A nanobody against a kinesin light chain fragment, followed one substitution at a time

Target, a fragment of kinesin light chain from the fungal group Leotiomyceta: METRKKKLGVDHPDTLLSMNNLACTWEEQGKVAEALCLQTECVRRCQHVFKPDHPHFRTILATLEKWEAEHPDVNIALRLENVSLKPGGV

Starting binder, a nanobody (VHH) of 114 residues: QVQLQESGGGLVQAGGSLRLSCAASGSSLEIIGLGWYRQAPGKQREFVAISVFDRIAYAGSVKGRFTISRDNAKNTVYLQMNSLEPEDTAVYYCNVKDESGEYWGQGTQVTVSA

This is the structural model for those sequences.
């Protein structure tokens, strides 16, 4: 487990579109919790790649919001593992 | 091809704890998602806890009691189950997803007695 560790993956538009496509596929297969997790991470990464009004980002975010509204019983937690300081640090 | 082996199941009294382990082996190295599912007798298999790109989701019935985690050095996924209830009785399955598909373990029985 690392630090701010290599920065959380590659934030490239092609990767984000692939993530969105996979999430939609999982949702169509009934894998709703999986789709929500993937789309949530996709939205988080989009914030580093697109301006807020970019058409692709708006669509990806709207899809996440739609699925959240449809599935209020799925509890998503953000878990980013960061490098921790030694015991006694901050 | 990924192969999965669950362990750690057993019989426990209500209020008790168990830790399930899932050791992964095989050719796939790029894991996109991993998780735990369960199937009680006469019911459909349901998700319990999943992780996709470090995002974690829990089923409402286990939130606050169960914790999914991973040890990359051992290539092992865990499910810590606390405050167990009789309704948690089921076969628990490990699942891993990579670019080529998904893989299931054989399952481990968890039985929670009143």
């Amino acid at each position: 487990m690392e630090t701010r560790k290599k920065k959380l993956g590659v934030d490239h538009p092609d990767t984000l579109l692939s993530m969105n496509n996979l999430a939609c596929t999982w949702e169509e297969q009934g894998k709703v919790a999986e789709a929500l997790c993937l789309q949530t991470e996709c939205v988080r990464r989009c914030q580093h790649v697109f301006k807020p009004d970019h058409p692709h980002f708006r669509t990806i975010l709207a899809t996440l919001e739609k699925w959240e509204a449809e599935h209020p019983d799925v509890n998503i937690a953000l878990r980013l593992e960061n490098v921790s300081l030694k015991p006694g640090g901050v | 091809q990924v192969q999965l082996q669950e362990s750690g199941g057993g019989l426990v009294q209500a209020g008790g704890s168990l830790r399930l382990s899932c050791a992964a082996s095989g050719s796939s190295l790029e894991i996109i998602g991993l998780g735990w599912y369960r199937q009680a007798p006469g019911k459909q298999r349901e998700f319990v806890a999943i992780s996709v790109f470090d995002r974690i989701a829990y089923a409402g019935s286990v939130k606050g009691r169960f914790t999914i985690s991973r040890d990359n050095a051992k290539n092992t996924v865990y499910l810590q189950m606390n405050s167990l209830e009789p309704e948690d009785t089921a076969v628990y399955y490990c699942n891993v997803k990579d670019e080529s598909g998904e893989y299931w373990g054989q399952g481990t029985q968890v039985t929670v007695s009143a």

Kinesin light chain is the part of the kinesin-1 motor that helps it recognize cargo. The site sits on two helices, a nearby strand and the loops around them. L22 and W26 of the target lie on one helix; A33, E34, C37, L38, T40, E41, R44 and R45 lie on the next; V74 to L78 form the strand. The surface is mixed: a greasy patch around W26, A33, C37 and L38, bordered by charges at K31, E34, E41 and R44.

The effect of each substitution is inferred from how a structure prediction model rates the interface, and the structures are computed too; nothing here is measured, and whether any of these designs binds is unknown. Residues are numbered sequentially along each chain, not by an antibody scheme.

In the starting model, the binder's CDR2 covers most of the site. I50 lies against A33, E34 and C37 of the target, V52 against W26, C37 and L38, and F53 against M19, L38 and E41. R55 pairs with E41 but also sits close to the like-charged R44. From CDR3, K97 pairs with E34 and rests on W26, while E102 pairs with K31. I32 in CDR1 touches L22, and two framework residues, Y37 and F47, reach E34 and A33.

The first round makes the substitution D54E in CDR2. D54 has no steady contact with the target in the starting model. The change is predicted to be neutral, so the starting design remains the incumbent. The longer acid only grazes E81 of the target, another acid, which offers it no obvious partner.

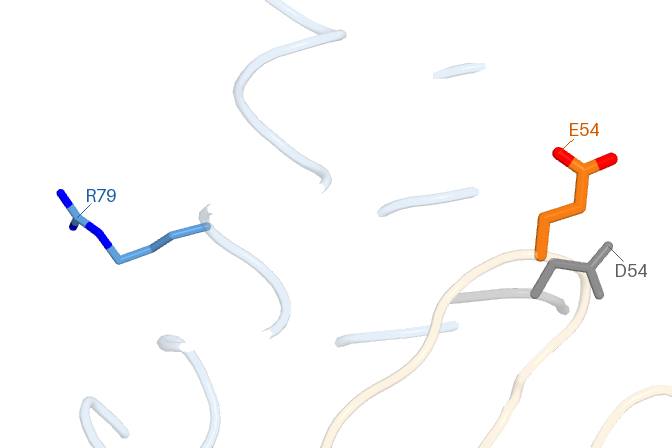
Close-up of D54E, with the old side chain in gray, the new one in orange and target residue R79 in blue. Only one of the repeated predictions is pictured each time, with dashes for its possible hydrogen bonds; the text goes by what most predictions agree on, which may be fewer bonds.

Next comes K97F in CDR3. K97 forms a salt bridge with E34 and lies along W26. The substitution is predicted to be deleterious, and K97 is kept. F97 still reaches W26 and adds L22, but the binder shifts, and I50, V52 and F53 each give up a contact. A likely reason is that an aromatic ring can replace the greasy part of lysine's contact but not its charge beside E34.

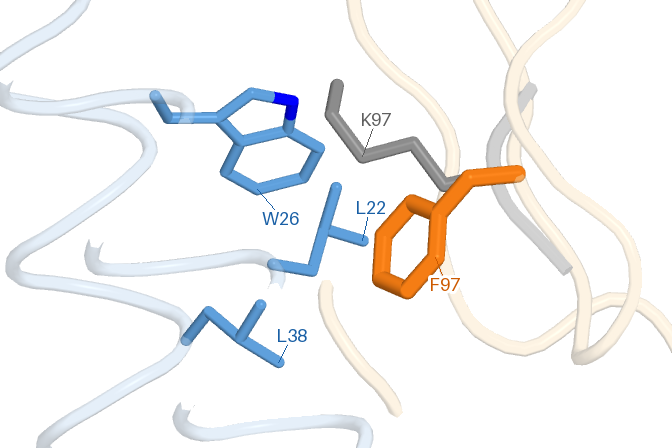
Close-up of K97F, the old binder laid onto the new pose, with target residues L22, W26 and L38.

The third round changes two neighbors in the CDR2 patch together, I50W and V52Y. I50 rests on A33, E34 and C37; V52 rests on W26, C37 and L38. The pair is predicted to be strongly deleterious, and neither change is carried forward. The model no longer settles on a reliable placement, so there are no new contacts to interpret. Two large rings may simply be too bulky where two medium-sized aliphatic side chains sat, though the round cannot say which one matters more.

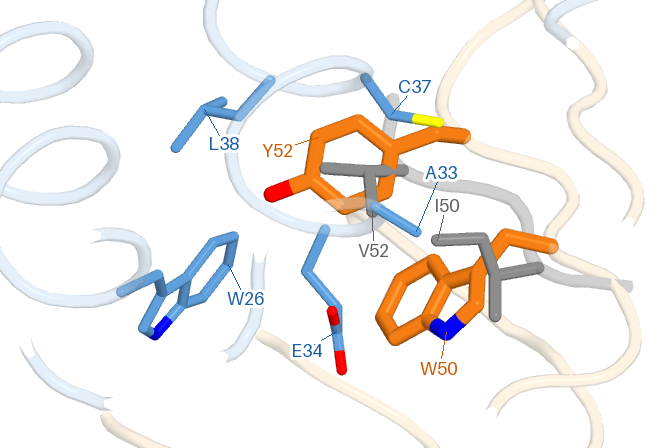
Close-up of I50W and V52Y, with target residues W26, A33, E34, C37 and L38.

I50L then tests a gentler change at the first of those positions, where I50 touches A33, E34 and C37. This one is predicted to be neutral, and the incumbent stands. L50 keeps A33 and E34 but loses C37, and F53 loses E41 as the pose adjusts. Leucine and isoleucine have the same size and greasy character, which fits the lack of a clear effect.

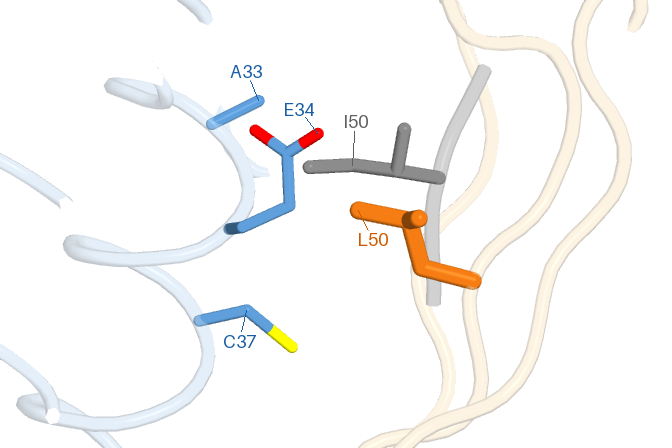
Close-up of I50L, with target residues A33, E34 and C37.

Two CDR2 substitutions follow as a pair, F53L and A57V. F53 lies on M19, L38 and E41, while A57 makes only a glancing contact with C37. Together they are predicted to be neutral, and both are set aside. L53 holds L38 and E41 without M19, and V57 reaches C37, A77 and L78, while I50 loses C37. The gains and losses may roughly offset each other, but the pair does not reveal what either change does alone.

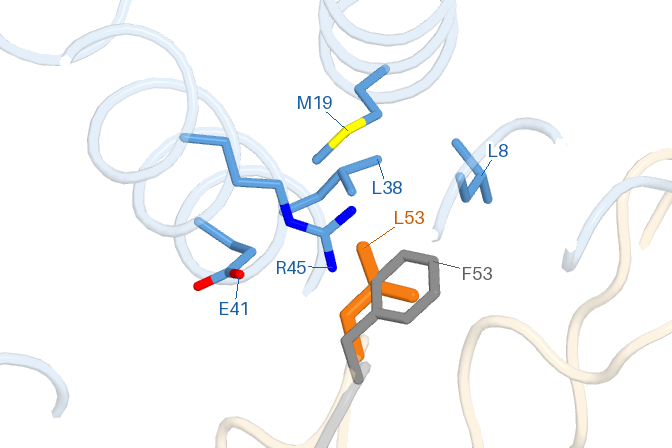
Close-up of F53L, the old binder laid onto the new pose, with target residues L8, M19, L38, E41 and R45.

V52P is a single change at the position that contacts W26, C37 and L38. It is predicted to be deleterious, and V52 remains in place. Again the model gives no dependable placement, so the contacts cannot explain the result. Proline is rigid and restricts the backbone, which may suit this stretch of CDR2 poorly.

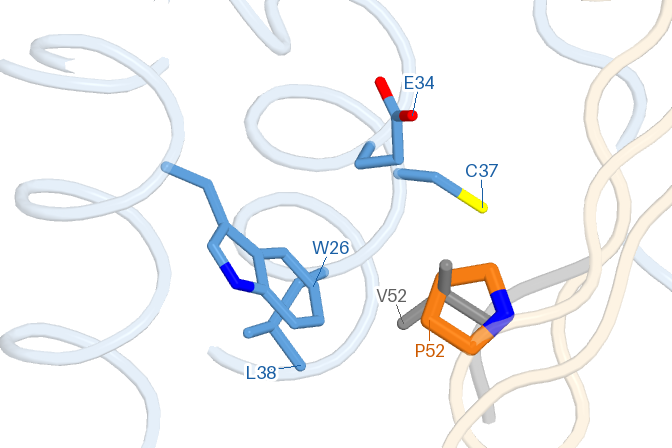
Close-up of V52P, with target residues W26, E34, C37 and L38.

The following round pairs R55K with I56Y. R55 packs along T40 and E41 and forms a salt bridge with E41, with R44 close by; I56 just brushes C37 and R79. The verdict is neutral: the pair is predicted to change little, and the incumbent is unchanged. K55 reproduces every listed contact of R55, including the closeness to R44, as expected when one positive charge replaces another. Y56 finds only light contact with C37 and L78, and the shifted pose costs I50 and V52 some of their packing.

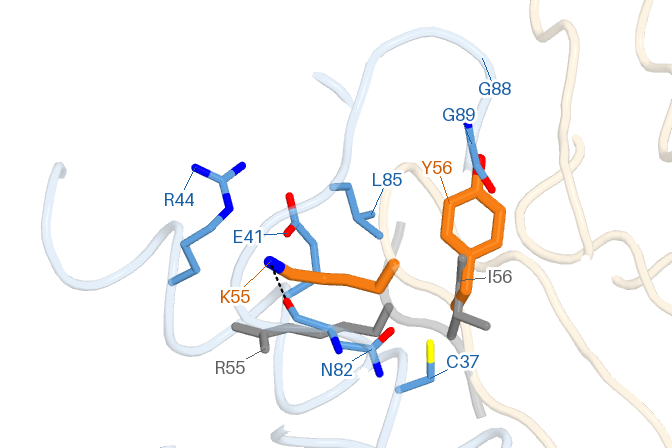
Close-up of R55K and I56Y, the old binder laid onto the new pose, with target residues including C37, E41 and R44.

D54E returns, now together with R55L. D54 still lacks a steady contact in the incumbent, and R55 holds its salt bridge with E41. This combination, too, is predicted to be neutral, and neither substitution is adopted. L55 gives up the charge pair but spreads over C37, T40, E41, I76 and L78, and the backbone of E54 hydrogen-bonds with that of R79. Greasy packing may make up for the lost salt bridge, which would also remove the positive charge from beside R44.

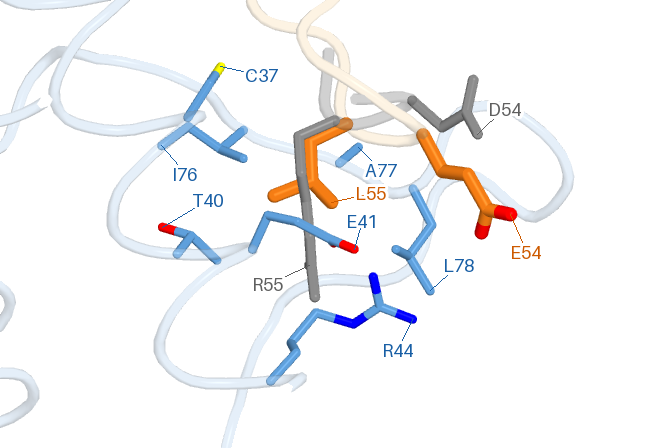
Close-up of D54E and R55L, with target residues including C37, T40, E41, R44 and R79's neighbors I76 to L78.

I50S puts a small polar side chain where I50 touches A33, E34 and C37. Perhaps surprisingly, it is predicted to be neutral, and I50 stays. S50 contacts only E34, yet F47 and V52 also come to rest on E34, and K97 on K31, while R55 loses its packing on E41. These shifts in neighboring contacts may compensate for the smaller side chain.

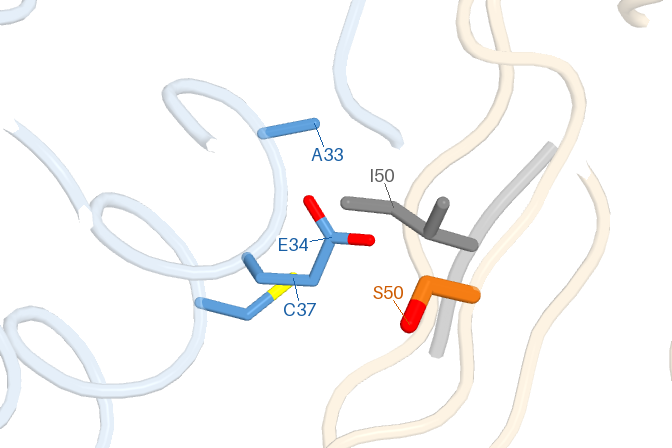
Close-up of I50S, with target residues A33, E34 and C37.

A further pair combines V52W and Y58Q. V52 sits on W26, C37 and L38; Y58, at the far end of CDR2, has no steady contact with the target. The pair is predicted to be deleterious and is dropped. With no trustworthy placement to examine, the contacts do not explain why. The bulk of tryptophan at position 52 is a plausible cause, but Y58Q cannot be cleared of a share.

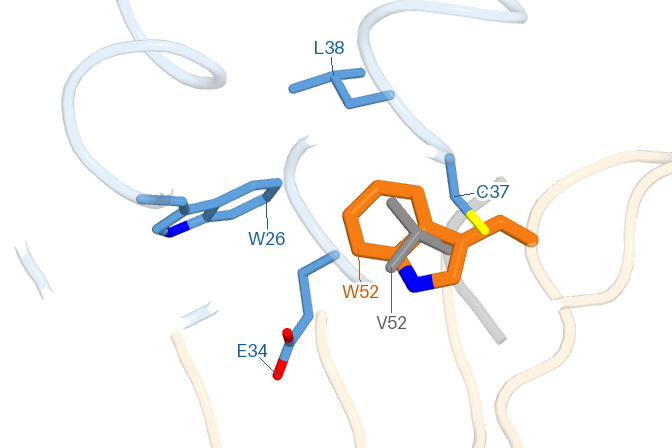
Close-up of V52W, with target residues W26, E34, C37 and L38.

Now two side chains near the strand are trimmed or made polar, with I56A and A57S. Both old residues touch the target only lightly, I56 at C37 and R79, A57 at C37. The outcome is predicted to be neutral, leaving the incumbent as it was. A56 keeps a slight contact with C37, and S57 rests on it more firmly. The pose moves, and K97 loses its salt bridge with E34, I50 its packing on A33 and V52 its packing on W26. Why those losses cost nothing visible is not clear from the contacts.

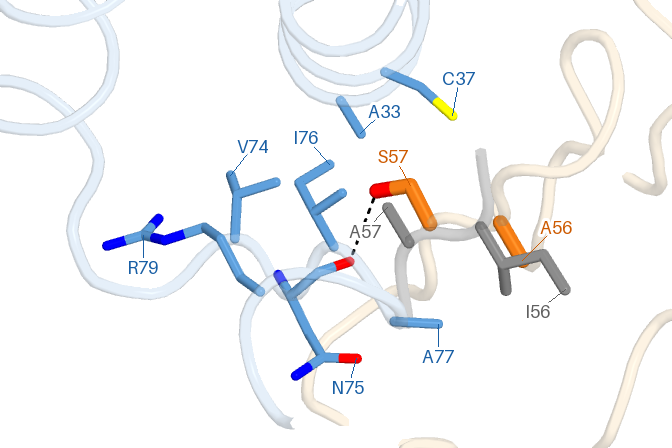
Close-up of I56A and A57S, with target residues including A33, C37, V74, A77 and R79.

Y58Q comes back in a different pair, with E102Y in CDR3. Y58 has no steady contact, while E102 forms a salt bridge with K31. The two are predicted to be deleterious together, and the incumbent keeps both original residues. Q58 gains backbone hydrogen bonding to N75, and Y102 lies on K31 and hydrogen-bonds to E34, so the model shows new contacts despite the poorer result. One possible reason is the loss of the negative charge opposite K31, but the pair does not isolate it.

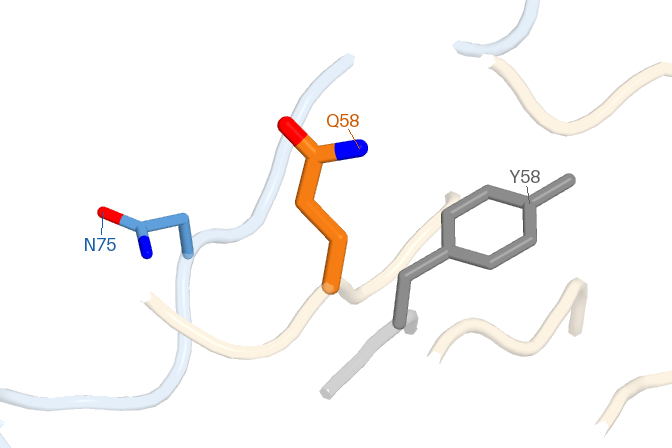
Close-up of Y58Q, with target residue N75.

At the same position, Y58W is tried alone, starting again from a tyrosine without steady contact. It is predicted to be neutral and is not carried forward. W58 packs on N75 and A77, and its backbone hydrogen-bonds with that of N75; K97 gains contact with K31, while F53 loses M19. One large aromatic residue replaces another here, so a small effect is unsurprising.

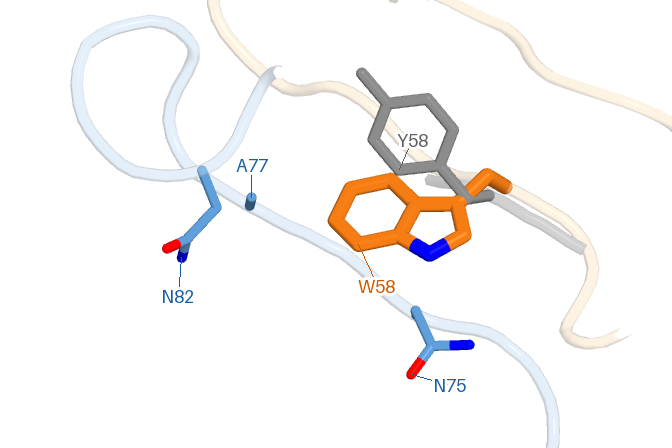
Close-up of Y58W, with target residues N75, A77 and N82.

A57V, seen earlier beside F53L, now stands alone. A57 barely meets C37. Once more the substitution is predicted to be neutral, and A57 is retained. V57 reaches A33, C37, V74 and I76, a sizeable greasy surface, but I50 moves off C37 as the pose shifts. The added packing may be partly paid for by that loss.

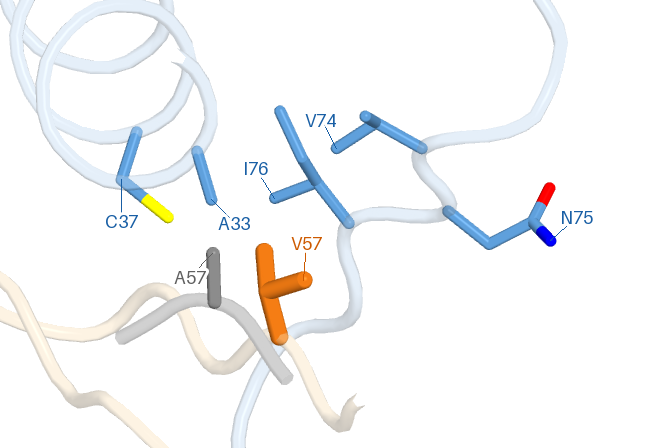
Close-up of A57V, with target residues A33, C37, V74, N75 and I76.

I50K places a long, charged side chain at the position that touches A33, E34 and C37. It is predicted to be strongly deleterious, and I50 holds its place. The model finds no reliable arrangement, so no contacts can be compared. E34 could in principle attract a lysine, but burying a charge beside A33 and C37 is likely to be costly.

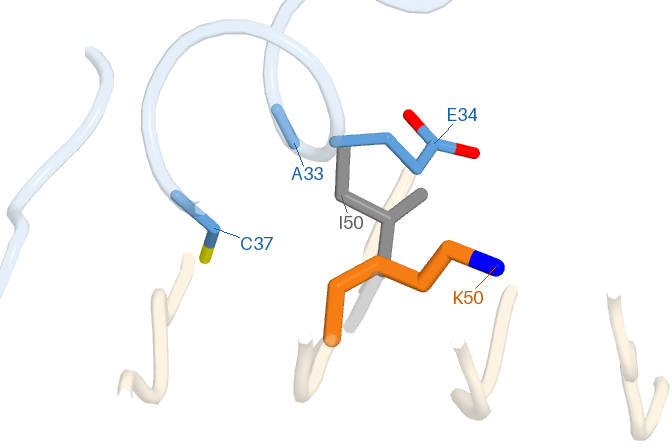
Close-up of I50K, with target residues A33, E34 and C37.

Another pair joins I32W in CDR1 to I50A in CDR2. I32 touches L22, and I50 touches A33, E34 and C37. The result is predicted to be deleterious, and both isoleucines are kept. W32 spreads over T15, S18, M19 and L22, while A50 retains only E34, and R55 loses its packing on E41. The extra contact made by tryptophan does not rescue the pair. Its bulk may force the shift in pose, but the two changes are not separated.

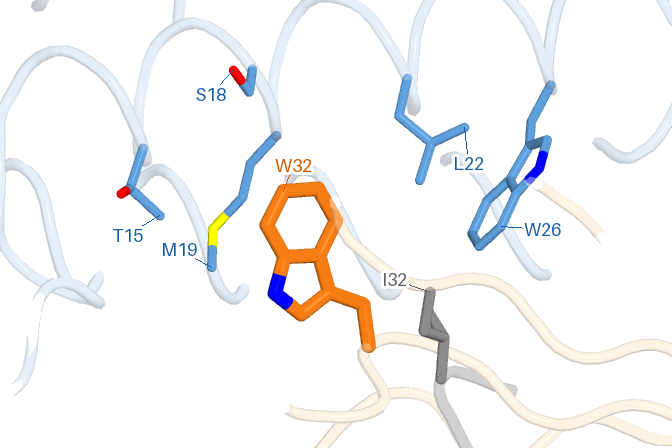
Close-up of I32W, with target residues T15, S18, M19, L22 and W26.

The next round combines V52I with R55A. V52 rests on W26, C37 and L38; R55 pairs with E41 while crowding R44. Together they are predicted to be strongly beneficial, and the design carrying both I52 and A55 becomes the incumbent. I52 keeps all three contacts of V52 with one more carbon of greasy surface, and A55 sits on C37 and E41. The pose shifts, and E30 in CDR1 now packs on L8 and hydrogen-bonds through its side chain to the backbone of L8 and G9. There are losses as well, including the salt bridge between K97 and E34. A closer fit of CDR2 with a small residue at 55 is a reasonable guess, but the credit belongs to the pair.

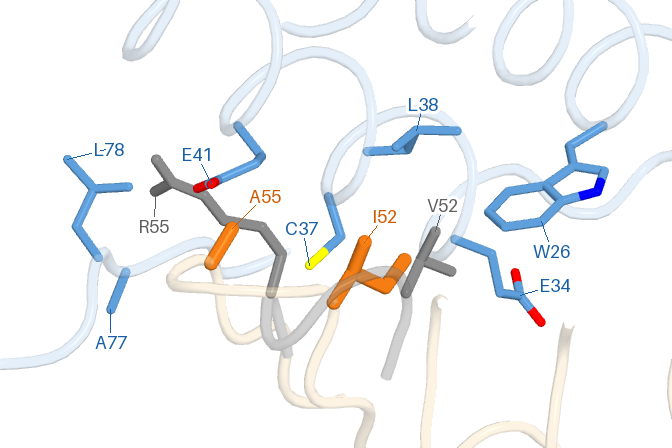
Close-up of V52I and R55A, with target residues including W26, C37, L38 and E41.

D54E is then made on this new incumbent. D54 is no longer idle: it forms a salt bridge with R44 but sits close to the like-charged E41, and its backbone hydrogen-bonds to E41 and to the backbone of R79. This time the substitution is predicted to be beneficial, and E54 joins I52 and A55 in the incumbent. The backbone bonds and the packing on R44 remain, and A55 gains contact with T40. The model no longer shows the salt bridge with R44, but nor does it show the acid crowding E41, and relief of that repulsion may be what helps.

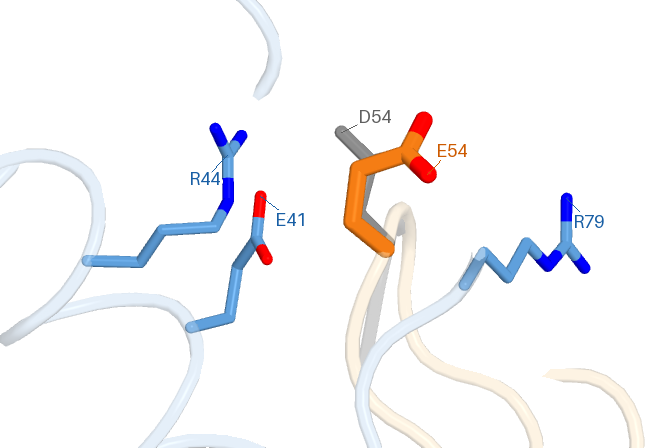
Close-up of D54E, with target residues E41, R44 and R79.

The last round reverses the charge in CDR3 with K97D. In the current incumbent, K97 packs on W26 and E34, with K31 nearby. The swap is predicted to be strongly deleterious, so K97 stays. D97 still touches W26 and pairs with K31, but now places a negative charge close to E34. Repulsion there is the likeliest reason, and the new salt bridge does not offset it. K63 also loses its hydrogen bond to N75.

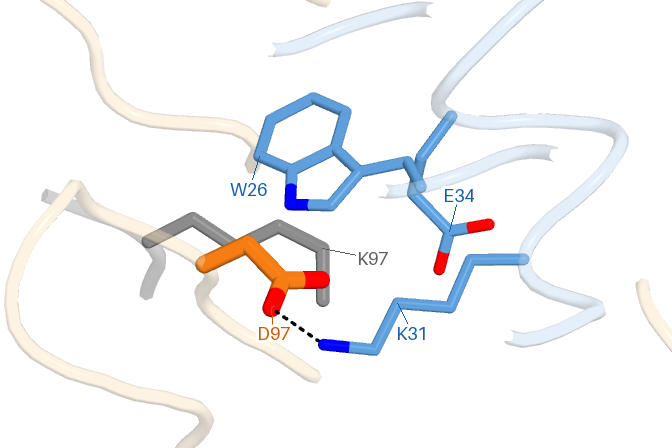
Close-up of K97D, with target residues W26, K31 and E34.

The best design of the run therefore carries three substitutions, V52I, D54E and R55A, and is predicted to be much better than the starting point.

Final binder: QVQLQESGGGLVQAGGSLRLSCAASGSSLEIIGLGWYRQAPGKQREFVAISIFEAIAYAGSVKGRFTISRDNAKNTVYLQMNSLEPEDTAVYYCNVKDESGEYWGQGTQVTVSA

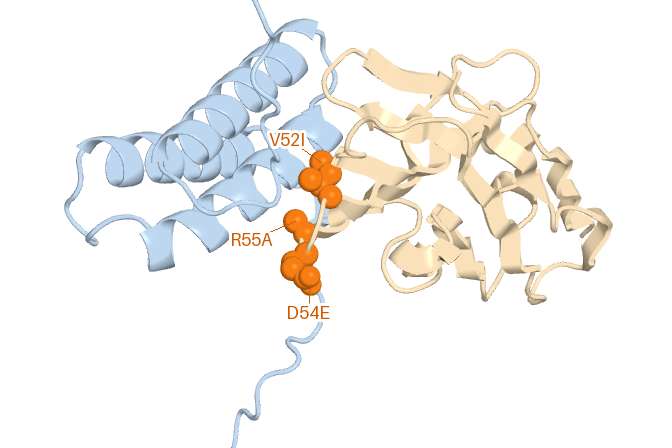
The whole final complex, target in pale blue and binder in pale orange, with the side chains that differ from the start shown as orange spheres.

In the final model, CDR2 lies across the second helix and runs beside the strand, where the backbones of I56, Y58 and G60 hydrogen-bond with those of A77, N75 and D73. I52 covers W26, C37 and L38, K97 sits on W26 and E34, and E102 pairs with K31.

For this target, the predictions favor a binder that keeps a medium-sized aliphatic residue at 52, over the greasy patch of W26, C37 and L38. Valine and isoleucine both serve; proline is deleterious by itself, and the large aromatics appear only in losing pairs. Position 50, beside A33, E34 and C37, is more forgiving: isoleucine, leucine and even serine are about equal, but lysine is strongly disfavored, and tryptophan and alanine fare badly only in company with other changes.

Position 97 calls for a positive charge next to E34, since phenylalanine loses ground and aspartate loses far more. Position 102 probably wants its acid facing K31, though its one replacement was tested alongside Y58Q. Near E41 and R44, a small residue at 55 looks favorable in combination with I52; lysine and leucine there, each tested with a partner, change little. Glutamate at 54 helps only once I52 and A55 are in place, a reminder that a substitution's value depends on its surroundings.

Along the strand, valine or serine at 57 and tryptophan at 58 are tolerated without clear gain, and glutamine at 58 is best treated with caution, having appeared only in losing pairs. The main things to avoid are a negative charge facing E34, a buried lysine at 50 and a rigid or oversized residue at 52. New contacts alone are a poor guide: several substitutions gain them and are still predicted to be no better, or worse.